# Side-chain swaps in a minibinder against an inorganic pyrophosphatase

The target was an inorganic pyrophosphatase from Actinomycetes, or possibly one domain of it.

Target sequence: MGKPTDPGTTSLALARGFLGRRVRVAVDRPLGSRHPRAGFRYELNYGYLPGVVAPDGDDLDAYLLGVEAPVSEAEGVCVAIVHRLYEDDDKLVVLVGDGDPPGDVRLRELVGFQEGDRPYEIIRADTEP

Starting binder sequence: SNFMETIKMTAKEAIEKAKELLKEKGKPMGIIKRGDYAYIWMINPDDPDDEDFYKNHEPVDPNAPPIKLEEGKVYIIENLDQAKKLLKQ

Predicted starting complex, target first:
Amino acid sequence: MGKPTDPGTTSLALARGFLGRRVRVAVDRPLGSRHPRAGFRYELNYGYLPGVVAPDGDDLDAYLLGVEAPVSEAEGVCVAIVHRLYEDDDKLVVLVGDGDPPGDVRLRELVGFQEGDRPYEIIRADTEP
Amino acid sequence: SNFMETIKMTAKEAIEKAKELLKEKGKPMGIIKRGDYAYIWMINPDDPDDEDFYKNHEPVDPNAPPIKLEEGKVYIIENLDQAKKLLKQ
């Protein structure tokens, strides 16, 4: 029997387990599509990790980088977490291909279409020795 | 707004900065405490995503007792009377 998310497990705790790992993302908001309520266009492919249930009961969401056309799915490496400070609803950042991950300034530009001015932190696996 | 996202402030500093921005911009401010730091942002009521803050969070009651910021709770201040309730962090 699979385990549901434990009481007290946060979205961040779940998301941290994916940093540096290869994951598959199913895209339900393809690049260029509109958000059904807010009306903004998705400037990245955006989706979720099938079967990875976050504390809100939905699958864990992810931004896809490195894909410049709309797709229905992709695989890549989780290179960062968008850790929303105002809710328990973190997003993975998944890089498709072997390019260099963006730095924090560029990443904020890339996700700004959805994140706006609301407070979040970018969390990485990398730490200097 | 990028500048505001990256500044780590104590709760006291964040409340004072939010009061300054309230006076300067005349727009509501969100405040949240995470650990030893607090973060602020300007709420744009014309943005549907920002309007969602009002669905899930009530503005600070200017007649309530003074409030100590609770970890992870969103506070909305729309004027200085509300801001005065967020004292002594």

All structures and binding changes described here were predicted computationally, and none was confirmed by measurement.

## p.Tyr39His

As a result of p.Tyr39His, predicted affinity was neither gained nor lost. On the binder's second strand, Tyr39 had rested on target Leu85 and hydrogen-bonded to target Glu121. Histidine kept the leucine contact and traded the hydrogen bond for packing against target Pro119, apparently an even exchange. The starting design remained the parent.

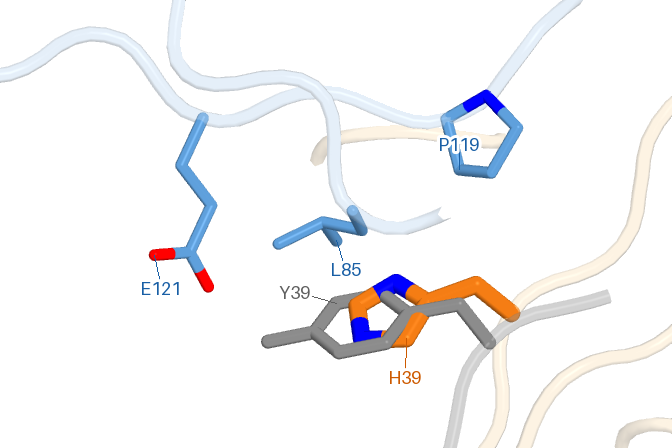
The p.Tyr39His swap, with the old side chain gray, the new one orange, and target Leu85, Pro119 and Glu121 blue. Throughout, dashed lines are the polar contacts of just the one model drawn; only those that persist from model to model count as bonds in the text.

## p.Ala83Leu

Candidate p.Ala83Leu behaved as an improved binder in the predictions and became the parent. Neither residue at this third-helix position made steady contact with the target, so the interface offered no explanation. Leucine may have improved the binder's own packing.

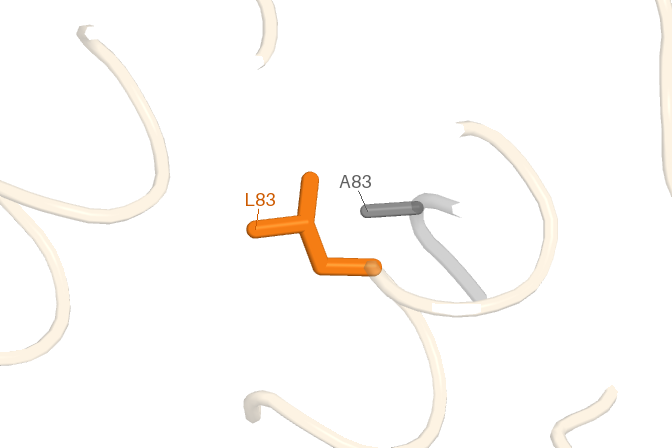
The p.Ala83Leu swap, with no target residue near enough to draw.

## p.Asp50Glu

Against the parent, p.Asp50Glu was predicted to bind more weakly and was dropped. Glutamate preserved this second-helix position's salt bridge to target Arg118, but neighboring binder Asp49 lost its own. The extra methylene probably disturbed the arrangement around the arginine.

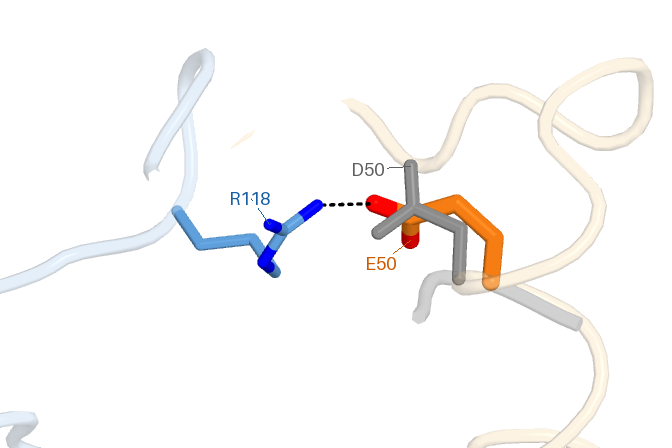
The p.Asp50Glu swap beside target Arg118.

## p.Asn2Glu

With p.Asn2Glu, computed affinity stayed about level, and the parent was kept. Asn2, in the binder's N-terminal loop, had only grazed target Arg108, Gly116, Asp117 and Tyr120. Glutamate found no lasting partner, but there seemed little to lose.

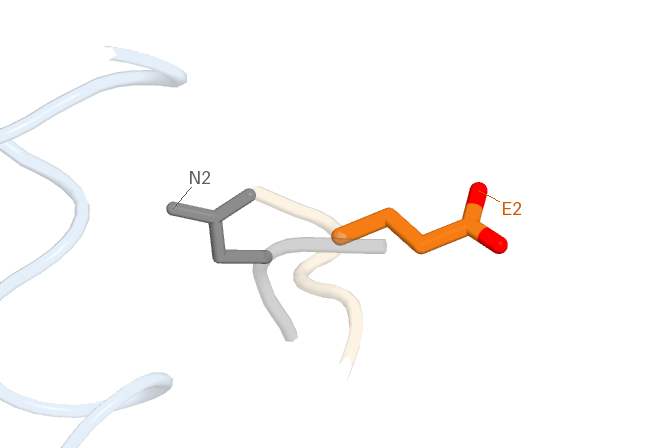
The p.Asn2Glu swap, with the old binder overlaid on the new pose and no target residue in range.

## p.Tyr39Phe

Candidate p.Tyr39Phe was modelled as equivalent to the parent and was not adopted. Both rings lay against target Leu85 and Pro119. Together with the histidine result, this suggested that a ring sufficed here without the hydroxyl.

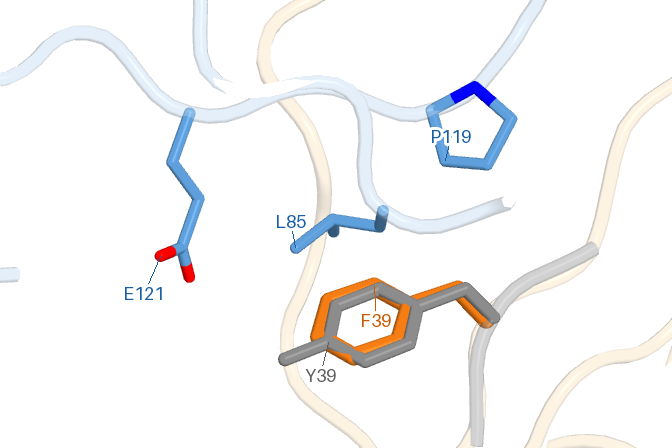
The p.Tyr39Phe swap with target Leu85, Pro119 and Glu121.

## p.Phe53Ile

Compared with the parent, p.Phe53Ile bound more weakly in the prediction. The binder's second-helix Phe53 had packed against target Tyr86 and Arg118, whereas isoleucine reached only the tyrosine. Binder Ile32 moved from target Tyr86 to Leu85 and Pro119, and binder Arg34 exchanged its hydrogen bond to the target's Leu85 backbone for a salt bridge with Glu121. The flat ring, which was retained, probably helped seat this whole patch.

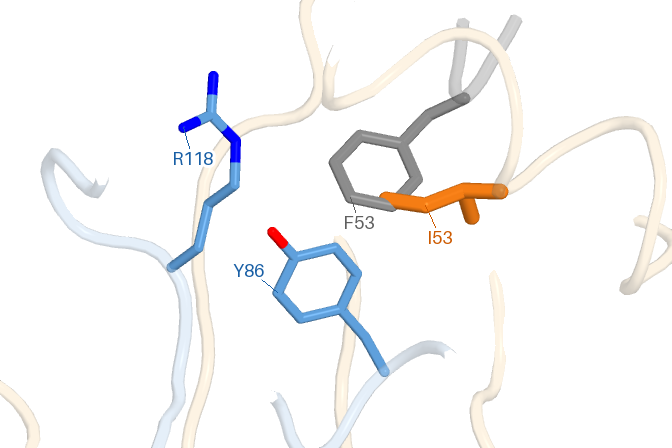
The p.Phe53Ile swap with target Tyr86 and Arg118.

## p.Arg34Trp

The p.Arg34Trp swap caused a large loss of predicted affinity and was rejected. Arg34, on the binder's first strand, had hydrogen-bonded to the backbone of target Leu85. The candidate had no reliable bound arrangement, perhaps because a rigid indole could not reproduce arginine's flexible reach.

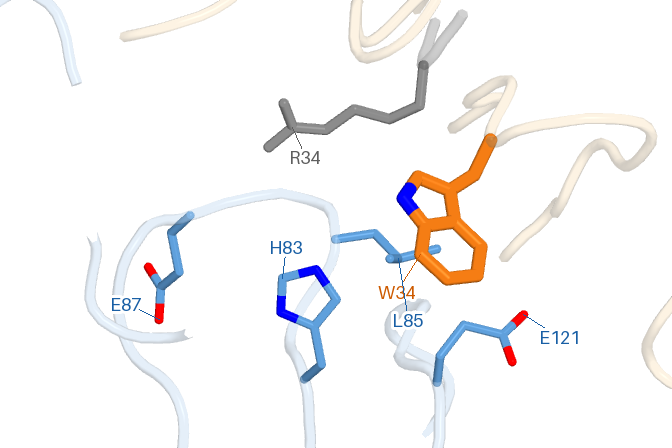
The p.Arg34Trp swap with target His83, Leu85, Glu87 and Glu121.

## p.Trp41Ser

Candidate p.Trp41Ser was predicted to be a severely compromised binder and was discarded. From the binder's second strand, Trp41 had covered target Arg118 and Pro119. With serine, the binder could not be placed with confidence, plausibly because a broad packing surface had vanished.

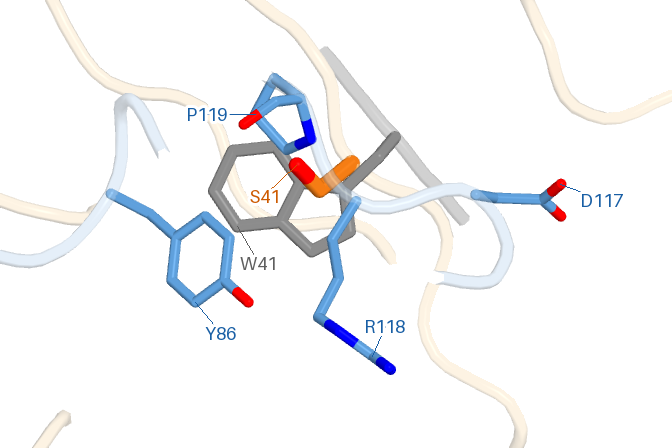
The p.Trp41Ser candidate overlaid on the parent's pose, with target Tyr86, Asp117, Arg118 and Pro119.

## p.Lys8Glu

Set side by side, p.Lys8Glu and the parent were expected to bind about equally, so the parent stayed. Binder Lys8, in a loop, had only brushed target Glu121, and glutamate held no steady contact. So slight an interaction apparently cost little to remove.

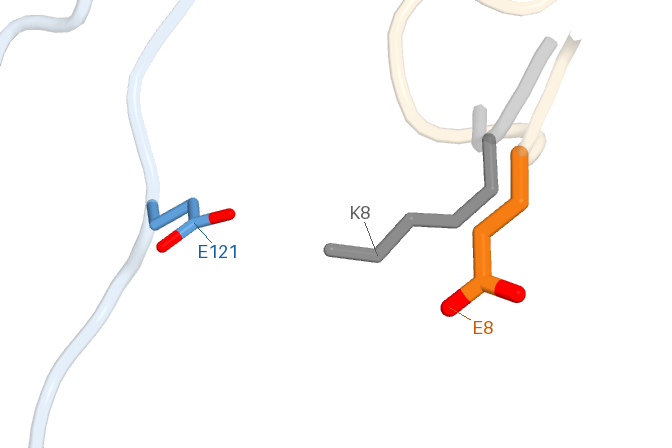
The p.Lys8Glu swap near target Glu121.

## p.Trp41Leu

As a result of p.Trp41Leu, computed affinity fell sharply, and tryptophan was kept. No convincing pose remained to replace the packing against target Arg118 and Pro119. Since leucine failed as serine had, the site seemed to need the indole's size and shape, beyond simple hydrophobicity.

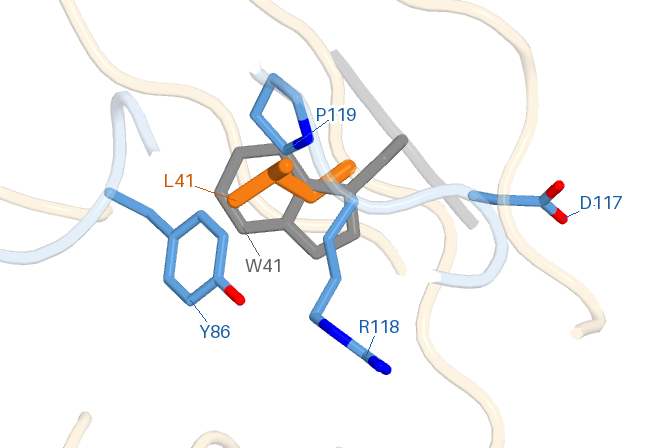
The p.Trp41Leu candidate overlaid on the parent's pose, with target Tyr86, Asp117, Arg118 and Pro119.

## p.Val74Leu

Candidate p.Val74Leu behaved as a poorer binder in the calculations and was set aside. Both side chains at this loop position merely skimmed target Tyr86, and binder Thr6 gained packing against target Pro119. These contacts did not explain the loss.

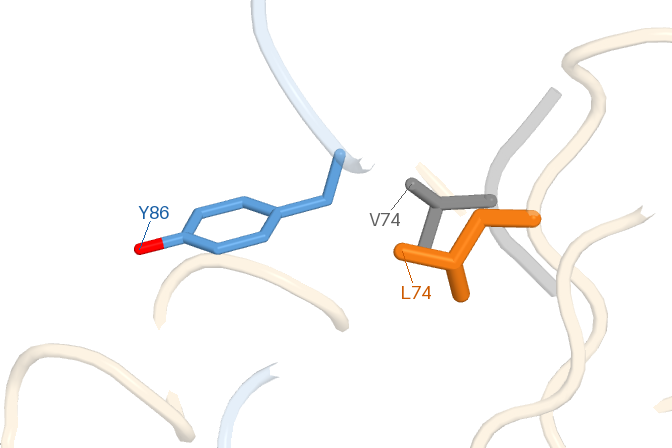
The p.Val74Leu swap beside target Tyr86.

## p.Lys8Leu

Relative to the parent, p.Lys8Leu was predicted to bind less tightly and went no further. Leucine gave up the faint contact with target Glu121, and the binder shifted. Its Ile32 slid from target Tyr86 to Leu85, and its Arg34 lost the backbone hydrogen bond to that leucine. Because glutamate had been tolerated here, the shift seemed a likelier cause than the missing positive charge.

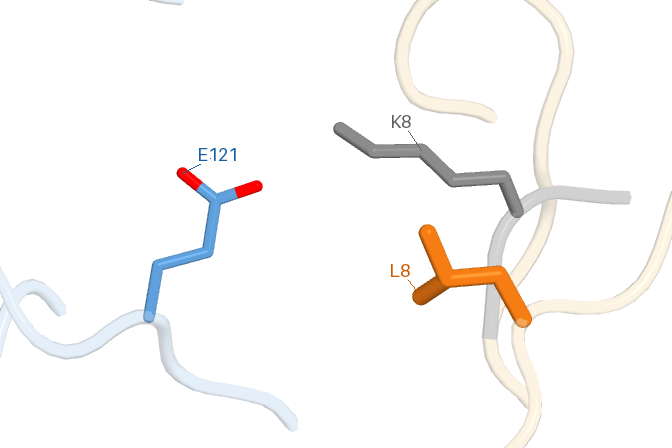
The p.Lys8Leu swap near target Glu121.

## p.Phe53Tyr

With p.Phe53Tyr, predicted affinity dropped steeply, and the parent stood. Phenylalanine had nestled against target Tyr86 and Arg118, but tyrosine gave no trustworthy pose. Its hydroxyl may have lacked room or a polar partner, consistent with a close fit that isoleucine also failed to match.

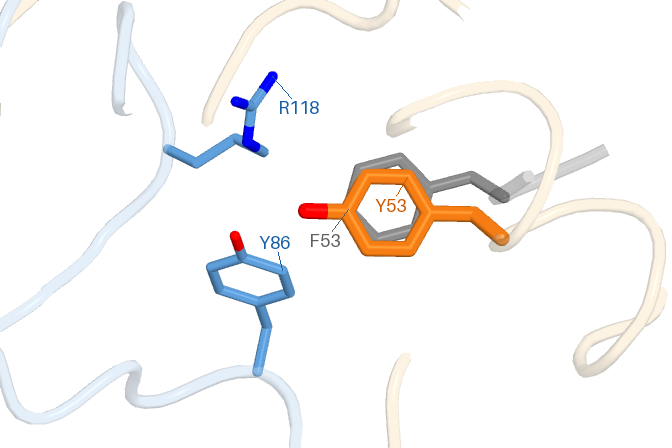
The p.Phe53Tyr swap with target Tyr86 and Arg118.

## p.Asp50Trp

Candidate p.Asp50Trp was modelled as a far weaker binder and was rejected. It removed the carboxylate that paired with target Arg118 and left the binder's placement uncertain. Given that glutamate had also hurt, the position appeared to need both negative charge and a short side chain.

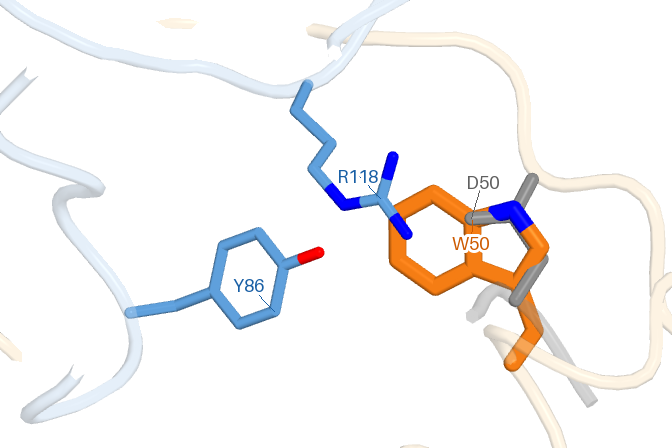
The p.Asp50Trp swap with target Tyr86 and Arg118.

## p.Ser1Val

Against the parent, p.Ser1Val showed much the same computed binding and was not kept. Neither residue engaged the target steadily from the binder's N-terminus, which probably accounted for the indifference.

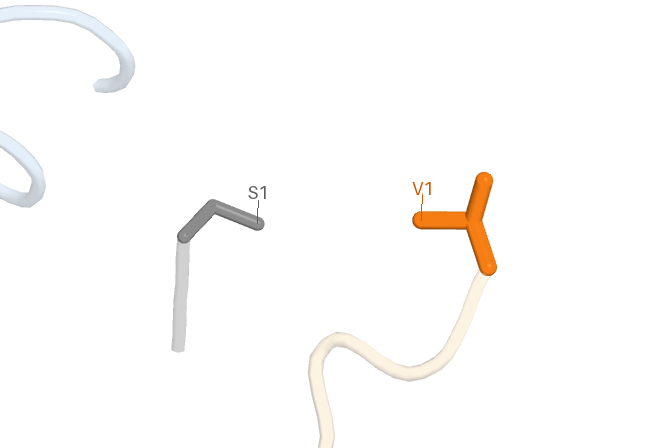
The p.Ser1Val swap, with the old binder overlaid on the new pose and no target residue in range.

## p.Asp52Gln

As a result of p.Asp52Gln, predicted affinity rose, and this candidate became the parent. Asp52, on the binder's second helix, had no stable target partner, while glutamine lightly touched target Tyr86, Glu87 and Arg118. With contacts so slight, removing a negative charge near target Glu87 may also have contributed.

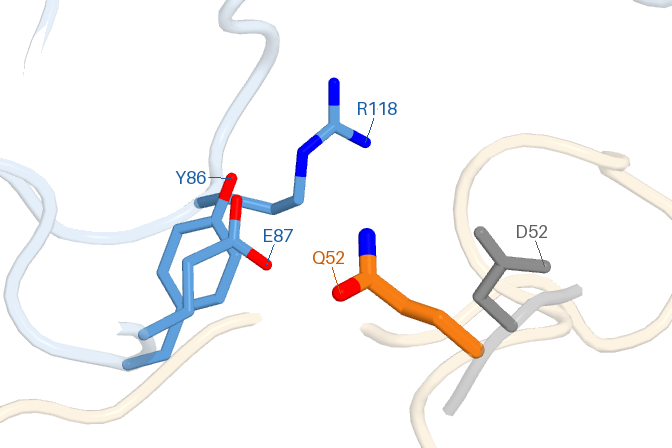
The p.Asp52Gln swap with target Tyr86, Glu87 and Arg118.

## p.Phe3Tyr

Candidate p.Phe3Tyr behaved like the parent in the predictions and was passed over. Binder Phe3, in the N-terminal loop, had grazed target Asp117, whereas tyrosine leaned on target Arg108. Meanwhile, a salt bridge that this parent formed between binder Lys8 and target Glu121 was lost, possibly cancelling any benefit.

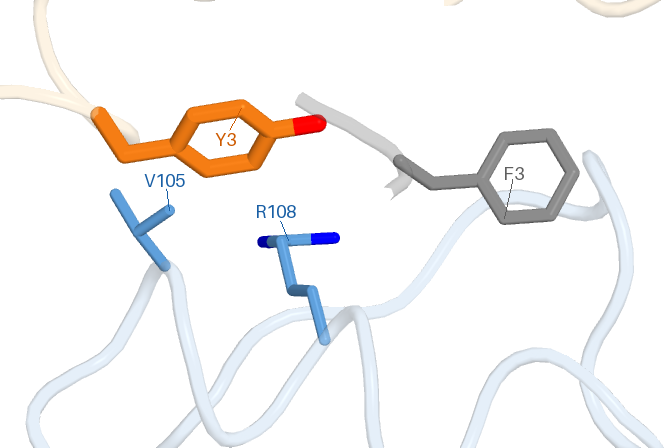
The p.Phe3Tyr swap, with the old binder overlaid on the new pose, beside target Val105 and Arg108.

## p.Asp49Met

Compared with the parent, p.Asp49Met was predicted to bind far more tightly and was carried forward. This second-helix position gave up its salt bridge to target Arg118, and methionine settled against target His35, Ala38 and Phe40. Binder Glu51 also gained a salt bridge with target Arg37, and binder Gln52 now packed against target Tyr86. The flexible, nonpolar side chain seemed to recruit an additional patch, while binder Asp50 still paired with target Arg118.

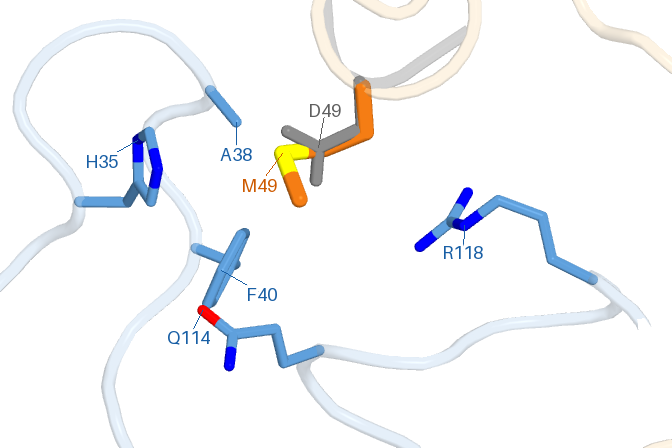
The p.Asp49Met swap with target His35, Ala38, Phe40, Gln114 and Arg118.

## p.Lys8Glu on the Met49 parent

On this parent, p.Lys8Glu lowered predicted affinity and was dropped. Binder Lys8 here formed a salt bridge with target Glu121, which glutamate could not replace. Packing was also lost between binder Trp41 and target Asp117, and between binder Gln52 and target Tyr86, although binder Tyr37 and Glu71 picked up target Thr5 and Pro7, respectively. The previously neutral swap probably hurt because the lysine now had a firmer interaction to lose.

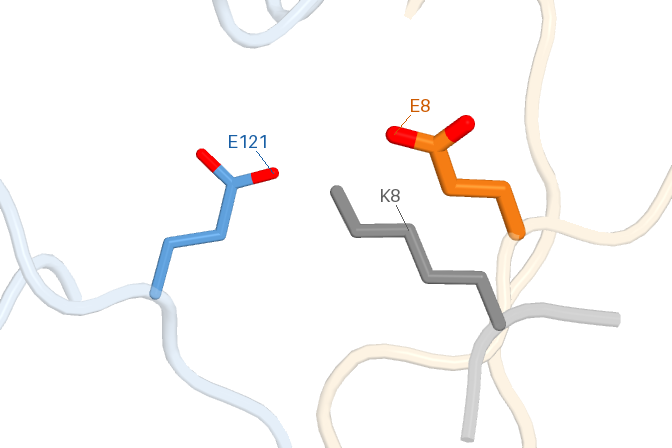
The p.Lys8Glu swap on the Met49 parent, near target Glu121.

## The design with p.Asp49Met + p.Asp52Gln + p.Ala83Leu

The best design combined these three swaps. It was predicted to bind far better than the starting design, with a confidently modelled interface.

Final binder sequence: SNFMETIKMTAKEAIEKAKELLKEKGKPMGIIKRGDYAYIWMINPDDPMDEQFYKNHEPVDPNAPPIKLEEGKVYIIENLDQLKKLLKQ

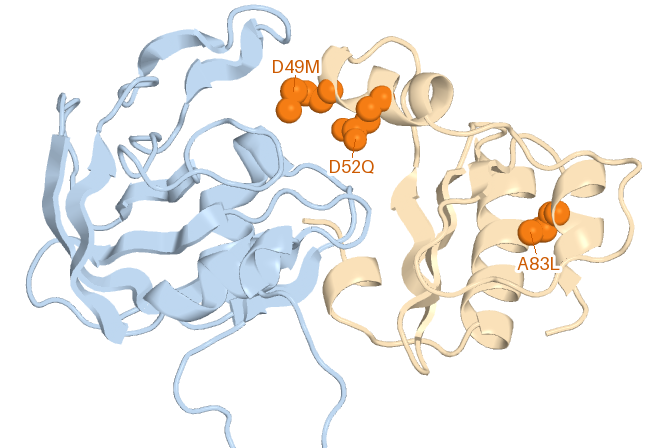
The final complex, with the target pale blue, the binder pale orange, and the side chains changed from the start as orange spheres.

The predictions favored a binder that packed aromatic rings against the target's Leu85–Tyr86 and Asp117–Pro119 loops. Binder Trp41 and Phe53 tolerated none of the replacements tried, whereas position 39 accepted tyrosine, phenylalanine or histidine.

Around those rings, the preferred polar contacts were binder Arg34 to the backbone of target Leu85, and a short acid, binder Asp50, to target Arg118. In the final model, binder Lys8 and Glu51 added salt bridges to target Glu121 and Arg37, respectively.

The largest predicted gain came from methionine at binder position 49, facing target His35, Ala38 and Phe40, with binder Pro48 alongside against target Arg37 and Ala38. Neutral glutamine was favored over aspartate at binder position 52, and leucine over alanine at 83, away from the interface.

Swaps at the binder's first three residues made little difference. The predictions argued against shrinking its Trp41, reshaping or hydroxylating Phe53, lengthening Asp50, putting tryptophan at 34 or 50, placing leucine at 8 or 74, and reversing the charge of Lys8 once its salt bridge had formed.